# Fitting a helical minibinder to inosine-5'-monophosphate dehydrogenase

This site, on inosine-5'-monophosphate dehydrogenase from Planctomycetota, poses a problem of mixed chemistry. Exposed hydrophobic side chains lie between a cluster of arginines and an acidic edge, so a binder must cover nonpolar surface while accommodating both kinds of charge.

Target sequence: MKSDLTARDIMVTKLVTLRPGMDIFEAIDLLLKHRISGAPVVDHQKNYLGIFSERCCMSILVEAAYDQLPTSQIDGFVDRNAATISEEADLFTIAHVFRDTHFRRLPVLRDGVLVGQISRRDVLKAIHSVIKPTTGHESALLYLSSLLERDQQPIV

Starting binder, with 68 residues and two helices: SDELELELADAIDDYIDFQPFSGVLLERLRKKDPEKAAKLEKKFDEHGKWMEKKIKKLIEKLKKEQAQ

Backbone model:
Amino acid sequence: MKSDLTARDIMVTKLVTLRPGMDIFEAIDLLLKHRISGAPVVDHQKNYLGIFSERCCMSILVEAAYDQLPTSQIDGFVDRNAATISEEADLFTIAHVFRDTHFRRLPVLRDGVLVGQISRRDVLKAIHSVIKPTTGHESALLYLSSLLERDQQPIV
Amino acid sequence: SDELELELADAIDDYIDFQPFSGVLLERLRKKDPEKAAKLEKKFDEHGKWMEKKIKKLIEKLKKEQAQ
Repeated sequence: MKSDLTARDIMVTKLVTLRPGMDIFEAIDLLLKHRISGAPVVDHQKNYLGIFSERCCMSILVEAAYDQLPTSQIDGFVDRNAATISEEADLFTIAHVFRDTHFRRLPVLRDGVLVGQISRRDVLKAIHSVIKPTTGHESALLYLSSLLERDQQPIV
Repeated sequence: SDELELELADAIDDYIDFQPFSGVLLERLRKKDPEKAAKLEKKFDEHGKWMEKKIKKLIEKLKKEQAQ
């Protein structure tokens, strides 16, 4: 099961990103256009600043005074605490992060710079590419079952 | 397949998250800018229909896969 594959090897690199200071409705239009529920926020040097998402917005909007939209810029809605992974993280490390969190996607960083993103599906594909089925797919299924079993709680 | 089941689960979670977010945001925006709220409401309706269609397609694919 140990492989030489790292986050760099399996990540998606063509990303939709947002910038600080962006108008919230401009950001939402971008999310809708790309059919996504959130995107990483990066500065001009592509340093990772956090994630802007529907869920981040909900927590802020719920806390705002009734009938108020507390800011027109996305900066106040950015989640800086979301889990990230190093581009050098191996498959086992990536699996542990997904197991210990409820995130479906993880930003991949190199020295604080956003270089990619990994989904649970990307991990599954990588496992399938490493585990050759001589008799079938049983090893991949067992591995995915352990990943999914530990931390799959409904998101509230 | 495991990949298809995961894709369906993710699509359902996306839809569930989108519903309250779109409602709350539109409610707040209507009070401040009704014209912008009306435009955004149309975009939200279109996106919701797209998500429903995506879920339906994934369910159909899964049913077809299991029948074989």

All structures and binding effects here are model predictions, and experiments might show something different. Each design makes substitutions in the parent sequence, the best binder so far, and is compared with it.

## The first helix and its charged neighbours

Leu6Phe is predicted to bind worse. The leucine rests against target Arg120 and Arg121, whereas the ring keeps Arg120, leaves Arg121 and reaches Leu124, Leu148 and Glu149. The wider reach apparently does not make up for the changed fit.

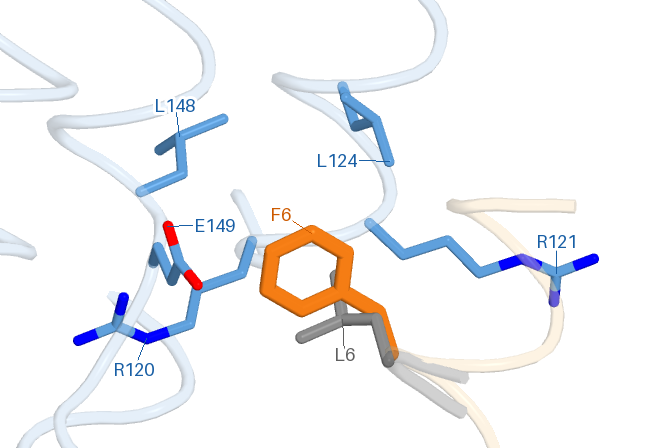
Leu6Phe near Arg120, Arg121 and Leu124, with the old side chain gray, the new one orange and target residues blue. Here and below, any dashes link polar atoms that lie close in one sampled model; only those that persist from model to model count as bonds in the text.

With Glu7Ile, the binder is far less likely to bind, by the model. Glu7 lies along target Arg121 and forms a salt bridge with it, which isoleucine cannot do. The variant has no reliable placement, so the lost charge pair is only an inferred cause.

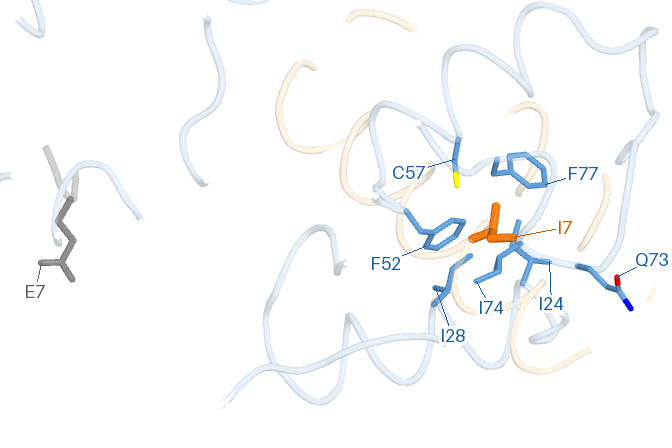
Glu7Ile laid onto the parent's pose, with target Ile24, Ile28, Phe52 and Phe77 among the residues drawn.

Phe21Tyr comes out far behind in the prediction. Phe21 sits among target Ile28, Glu54, Cys57 and Met58, and the model cannot dock the tyrosine version with confidence. The added hydroxyl may lack room or a hydrogen-bond partner in this largely nonpolar spot.

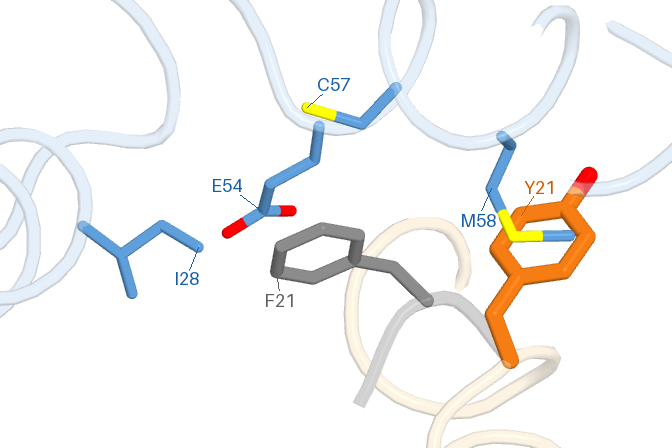
Phe21Tyr laid onto the parent's pose, with target Ile28, Glu54, Cys57 and Met58.

Leu6Gln + Asp14Leu + Lys43His is expected to be a much weaker binder, and its position on the target is uncertain. It puts a polar group beside target Arg120 and Arg121, and removes the charges that pair Asp14 with target Arg104 and Lys43 with target Asp29. Their separate effects cannot be untangled.

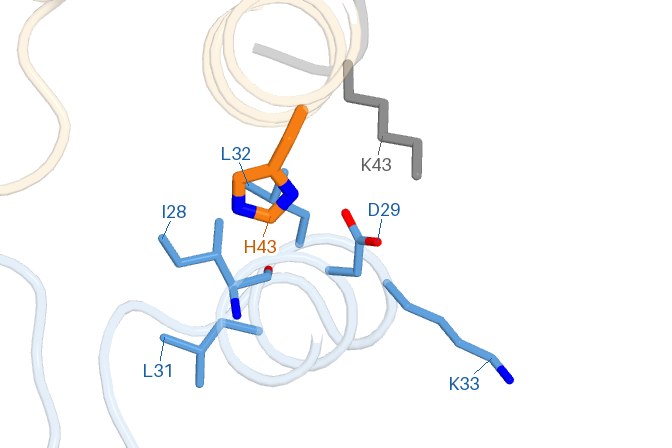
Lys43His laid onto the parent's pose, near target Ile28, Asp29 and Leu32.

## The acidic edge and the hydrophobic middle

Lys36Arg is predicted to bind better. Lysine in this second-helix position touches target Phe25; arginine keeps that contact and adds a salt bridge to target Asp23. Its longer reach and broad guanidinium group probably let it serve both neighbours. Arg36 joins the parent sequence.

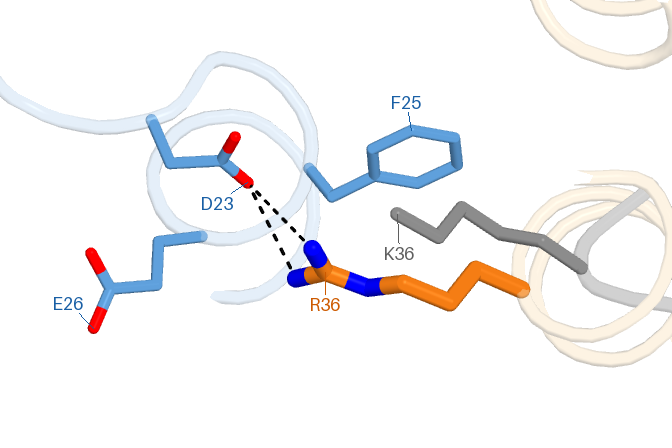
Lys36Arg beside target Asp23, Phe25 and Glu26.

Pro20Trp comes out behind in the prediction. Proline only grazes target Met58, while tryptophan covers Met58 and Val62. However, binder Leu25 loses target Ile28 and Leu61, and binder Leu6 loses Arg121. Although binder Phe18 gains target Leu32, the bulky ring seems to unsettle the first helix.

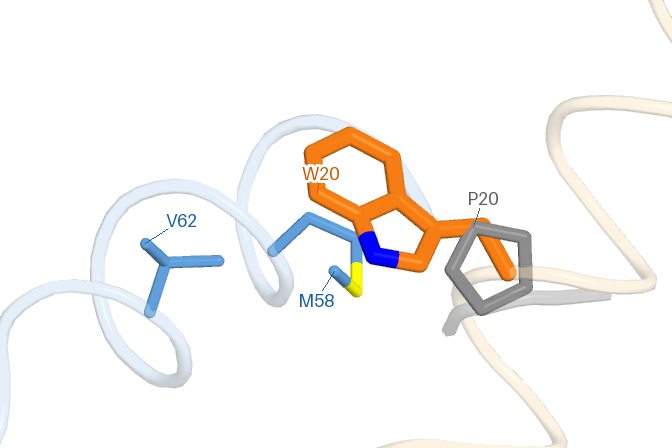
Pro20Trp against target Met58 and Val62.

## Along the arginine cluster and the helical rims

Glu7Trp is predicted to bind much worse, and no dependable complex emerges. Like isoleucine, tryptophan cannot form a salt bridge with target Arg121. That two such different shapes fare alike suggests the charge matters in these parents.

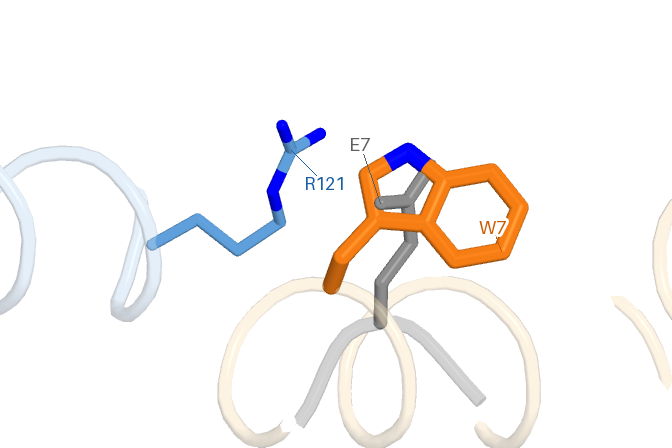
Glu7Trp laid onto the parent's pose beside target Arg121.

Asp2Asn + Glu3Arg + Asp17Asn is far less likely to bind, by the model, which finds no convincing arrangement. In the parent, Asp2 touches target Leu124 and His137, Glu3 hydrogen-bonds to His128, and Asp17 pairs with Arg55 and Arg104. Making the helix less acidic plausibly suits this basic surface poorly, though no single substitution can be blamed.

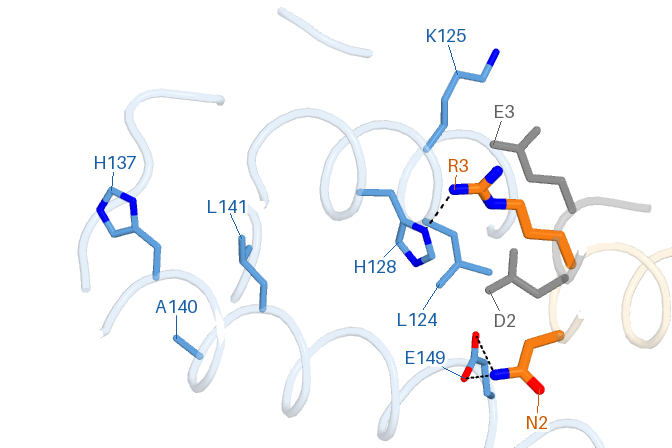
Asp2Asn and Glu3Arg near target Leu124, Lys125, His128 and His137.

Asp2Val + Phe21Tyr + Glu27Tyr also falls far behind in the prediction, with its docking unresolved. Besides changing the contact with target Leu124 and His137, it replaces a glutamate that just brushes target Tyr66. Phe21Tyr was a large setback alone, so this says little about its companions.

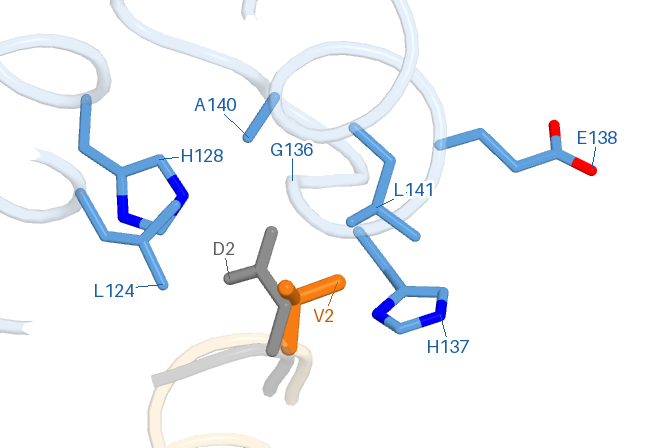
Asp2Val laid onto the parent's pose, near target Leu124, His128 and His137.

The model expects Glu3Ala + Leu6Tyr + Phe21Leu to be a far weaker binder and cannot place it reliably. Alanine cannot keep the hydrogen bond to target His128, tyrosine adds bulk by Arg120 and Arg121, and leucine offers less surface to the patch around Met58. Any of these could contribute.

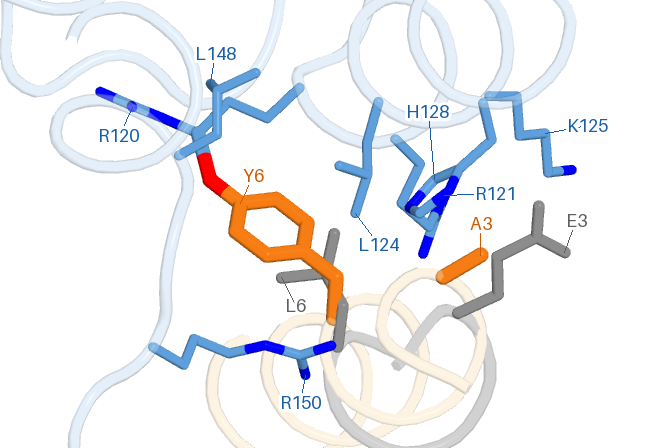
Leu6Tyr and Glu3Ala near target Arg120, Arg121, Leu124 and His128.

His47Tyr is predicted to bind worse. Both rings lie against target Leu32 and Arg35, but only histidine hydrogen-bonds to Arg35. Losing that bond may explain the drop, although distant contacts also shift, including binder Glu7 loosening against target Arg121.

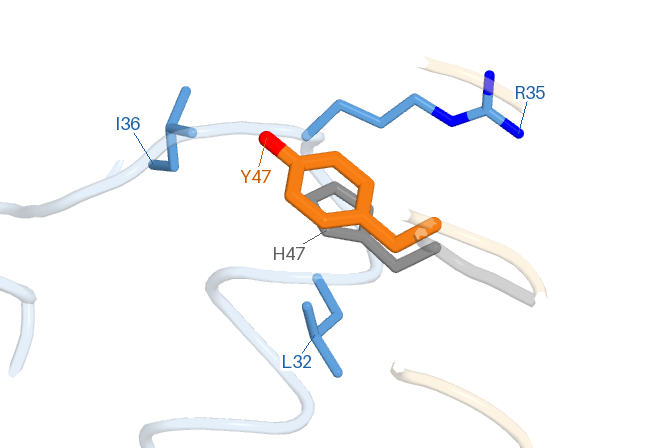
His47Tyr beside target Leu32, Arg35 and Ile36.

Asp13Trp + Asp17Ser + His47Leu comes out far behind in the prediction and yields no trustworthy geometry. Both aspartates pair with target Arg104, Asp17 also with Arg55, and His47 hydrogen-bonds to Arg35. The shared loss of polar partners for these arginines is a plausible explanation.

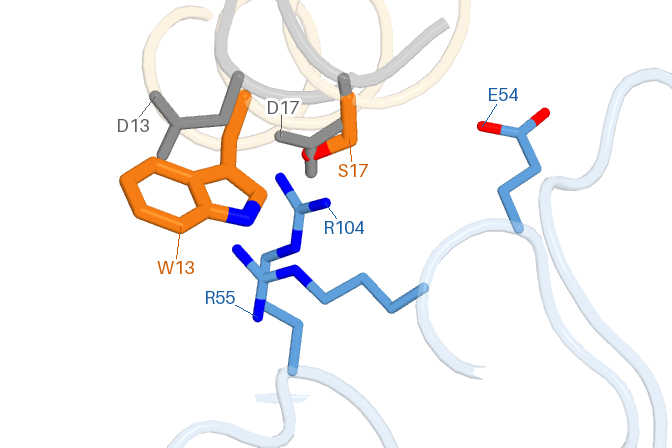
Asp13Trp and Asp17Ser laid onto the parent's pose, near target Glu54, Arg55 and Arg104.

## The nonpolar surface beside the target's loop

Arg28Tyr is more likely to bind, by the model. The arginine touches target Leu61 and Leu69 and hydrogen-bonds to the backbone of Leu61, Ala65, Tyr66 and Gln68. Tyrosine keeps both leucines, adds target Ile24 and Phe77, and bonds instead to the backbone of Pro70 and Thr71. A ring with a polar tip appears well matched to a hydrophobic recess edged by backbone. Tyr28 is carried forward alongside Arg36.

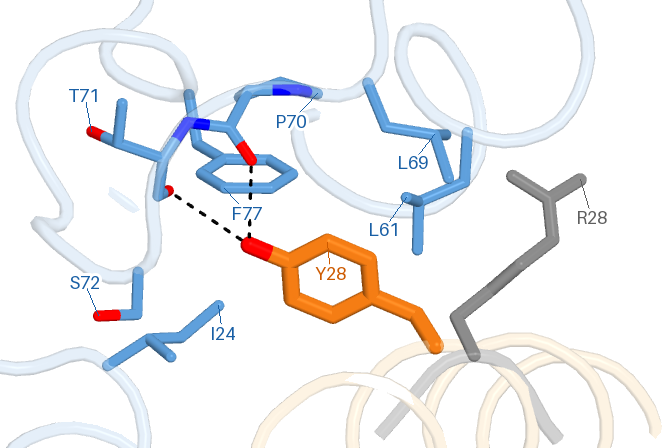
Arg28Tyr among target Ile24, Leu61, Leu69, Pro70, Thr71 and Phe77.

Asp14Glu + Tyr28Trp + Arg36Leu is predicted to bind far worse. Tryptophan leaves the tyrosine's recess for target Ala64, Ala65, Asp67 and Gln68. Leu36 retains target Phe25 but loses the Asp23 bridge, while Glu14 moves its salt bridge from target Arg104 to Arg105. The features gained at positions 28 and 36 vanish together, so their costs cannot be separated.

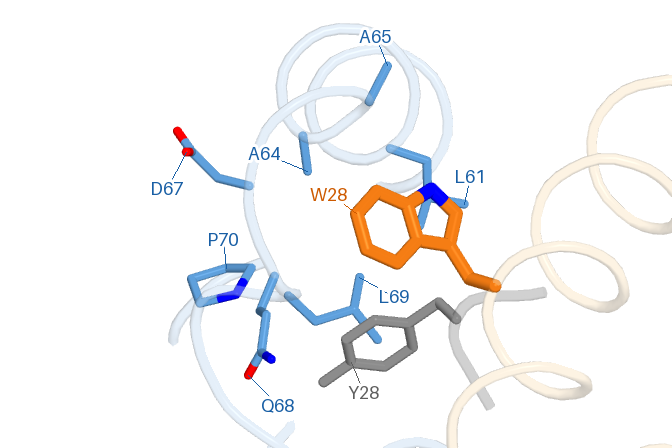
Tyr28Trp near target Leu61, Ala64, Ala65, Asp67 and Gln68.

Asp14Lys + Leu25Met + Leu40Met is expected to be a stronger binder. Leu25 touches only target Ile28, whereas flexible Met25 also reaches Ile24, Cys57 and Leu61. Met40 keeps target Phe25 and Ile28 but gives up Asp29. Lys14 still lies against target Arg104, yet loses the salt bridge and brings positive charge near Arg105; binder Asp13 meanwhile gains a backbone hydrogen bond with Arg104.

Fuller hydrophobic contact at position 25 may outweigh the awkward charge, but no design isolates it. All three substitutions enter the parent sequence.

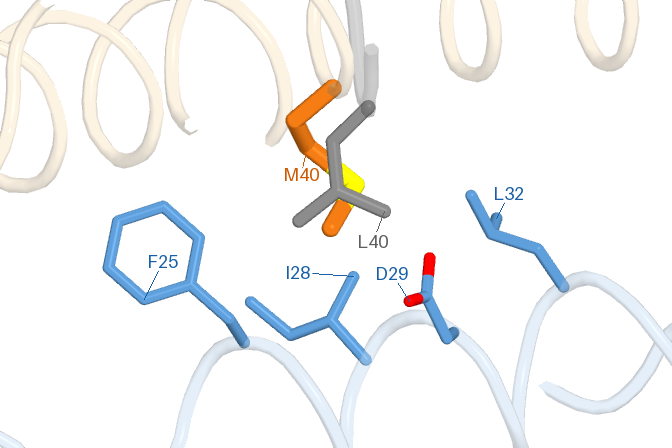
Leu40Met near target Phe25, Ile28, Asp29 and Leu32.

Lys32Ile leaves predicted binding about level. A hydrogen bond to the backbone of target Pro70 gives way to contacts with Phe25 and Ser72, apparently an even trade. The parent keeps Lys32.

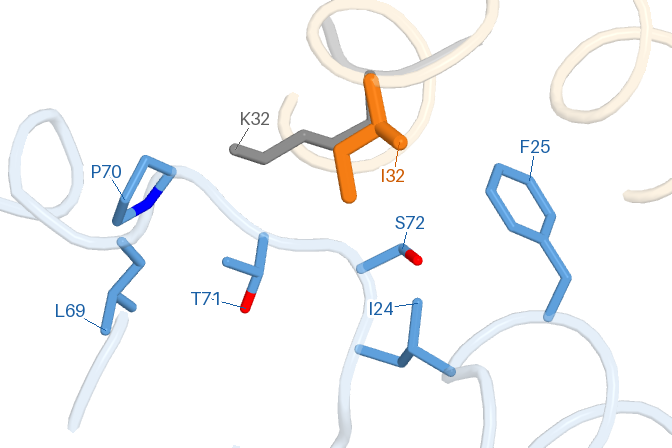
Lys32Ile near target Phe25, Pro70 and Ser72.

Leu29Trp is much less likely to bind, by the model. Leucine touches target Phe25, and tryptophan adds Ile24 and Ser72. Elsewhere, binder Phe21 trades target Met58 for Ile28, binder Met25 loses Cys57, and binder Phe18 loses Leu32. As at position 20, a large ring seems to gain local contact at its neighbours' expense.

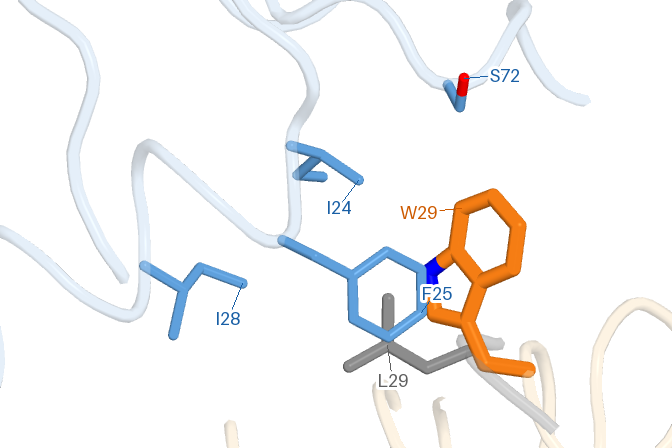
Leu29Trp near target Ile24, Phe25, Ile28 and Ser72.

## The whole interface

The best design carries Asp14Lys + Leu25Met + Arg28Tyr + Lys36Arg + Leu40Met. It is predicted to bind far better than the starting sequence, and its interface is modelled with confidence.

Final sequence: SDELELELADAIDKYIDFQPFSGVMLEYLRKKDPERAAKMEKKFDEHGKWMEKKIKKLIEKLKKEQAQ

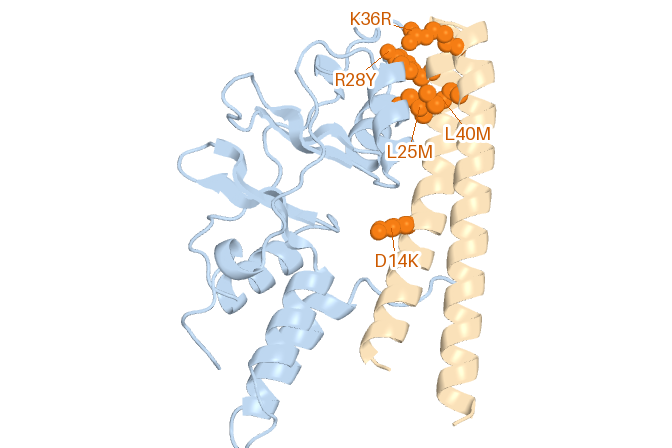
The final complex, with the target pale blue, the binder pale orange and side chains that differ from the start as orange spheres.

The predictions favor a closely fitted hydrophobic centre. Binder Phe21, Val24 and Met25 cover the target surface around Cys57, Met58 and Leu61, while Tyr28 reaches Ile24, Leu69 and Phe77. Binder Leu29, Met40, Phe18 and Phe44 extend this nonpolar cover across target Phe25, Ile28 and Leu32.

Around that centre, they favor complementary polar groups. Binder Asp10, Asp13 and Asp17 engage target Arg104, Arg36 and Lys43 pair with target Asp23 and Asp29, and His47 hydrogen-bonds to target Arg35. Glu7 is worth keeping, since both replacements fare much worse, although its Arg121 bridge is absent from the final model. Position 14 can accept lysine, at least alongside the methionines, and position 32 takes lysine or isoleucine.

The predictions argue against stripping several acids from the first helix, adding a hydroxyl to Phe21, or introducing larger rings at positions 6, 20, 29 and 47. Extra contact appears useful on this target only when the surrounding fit survives.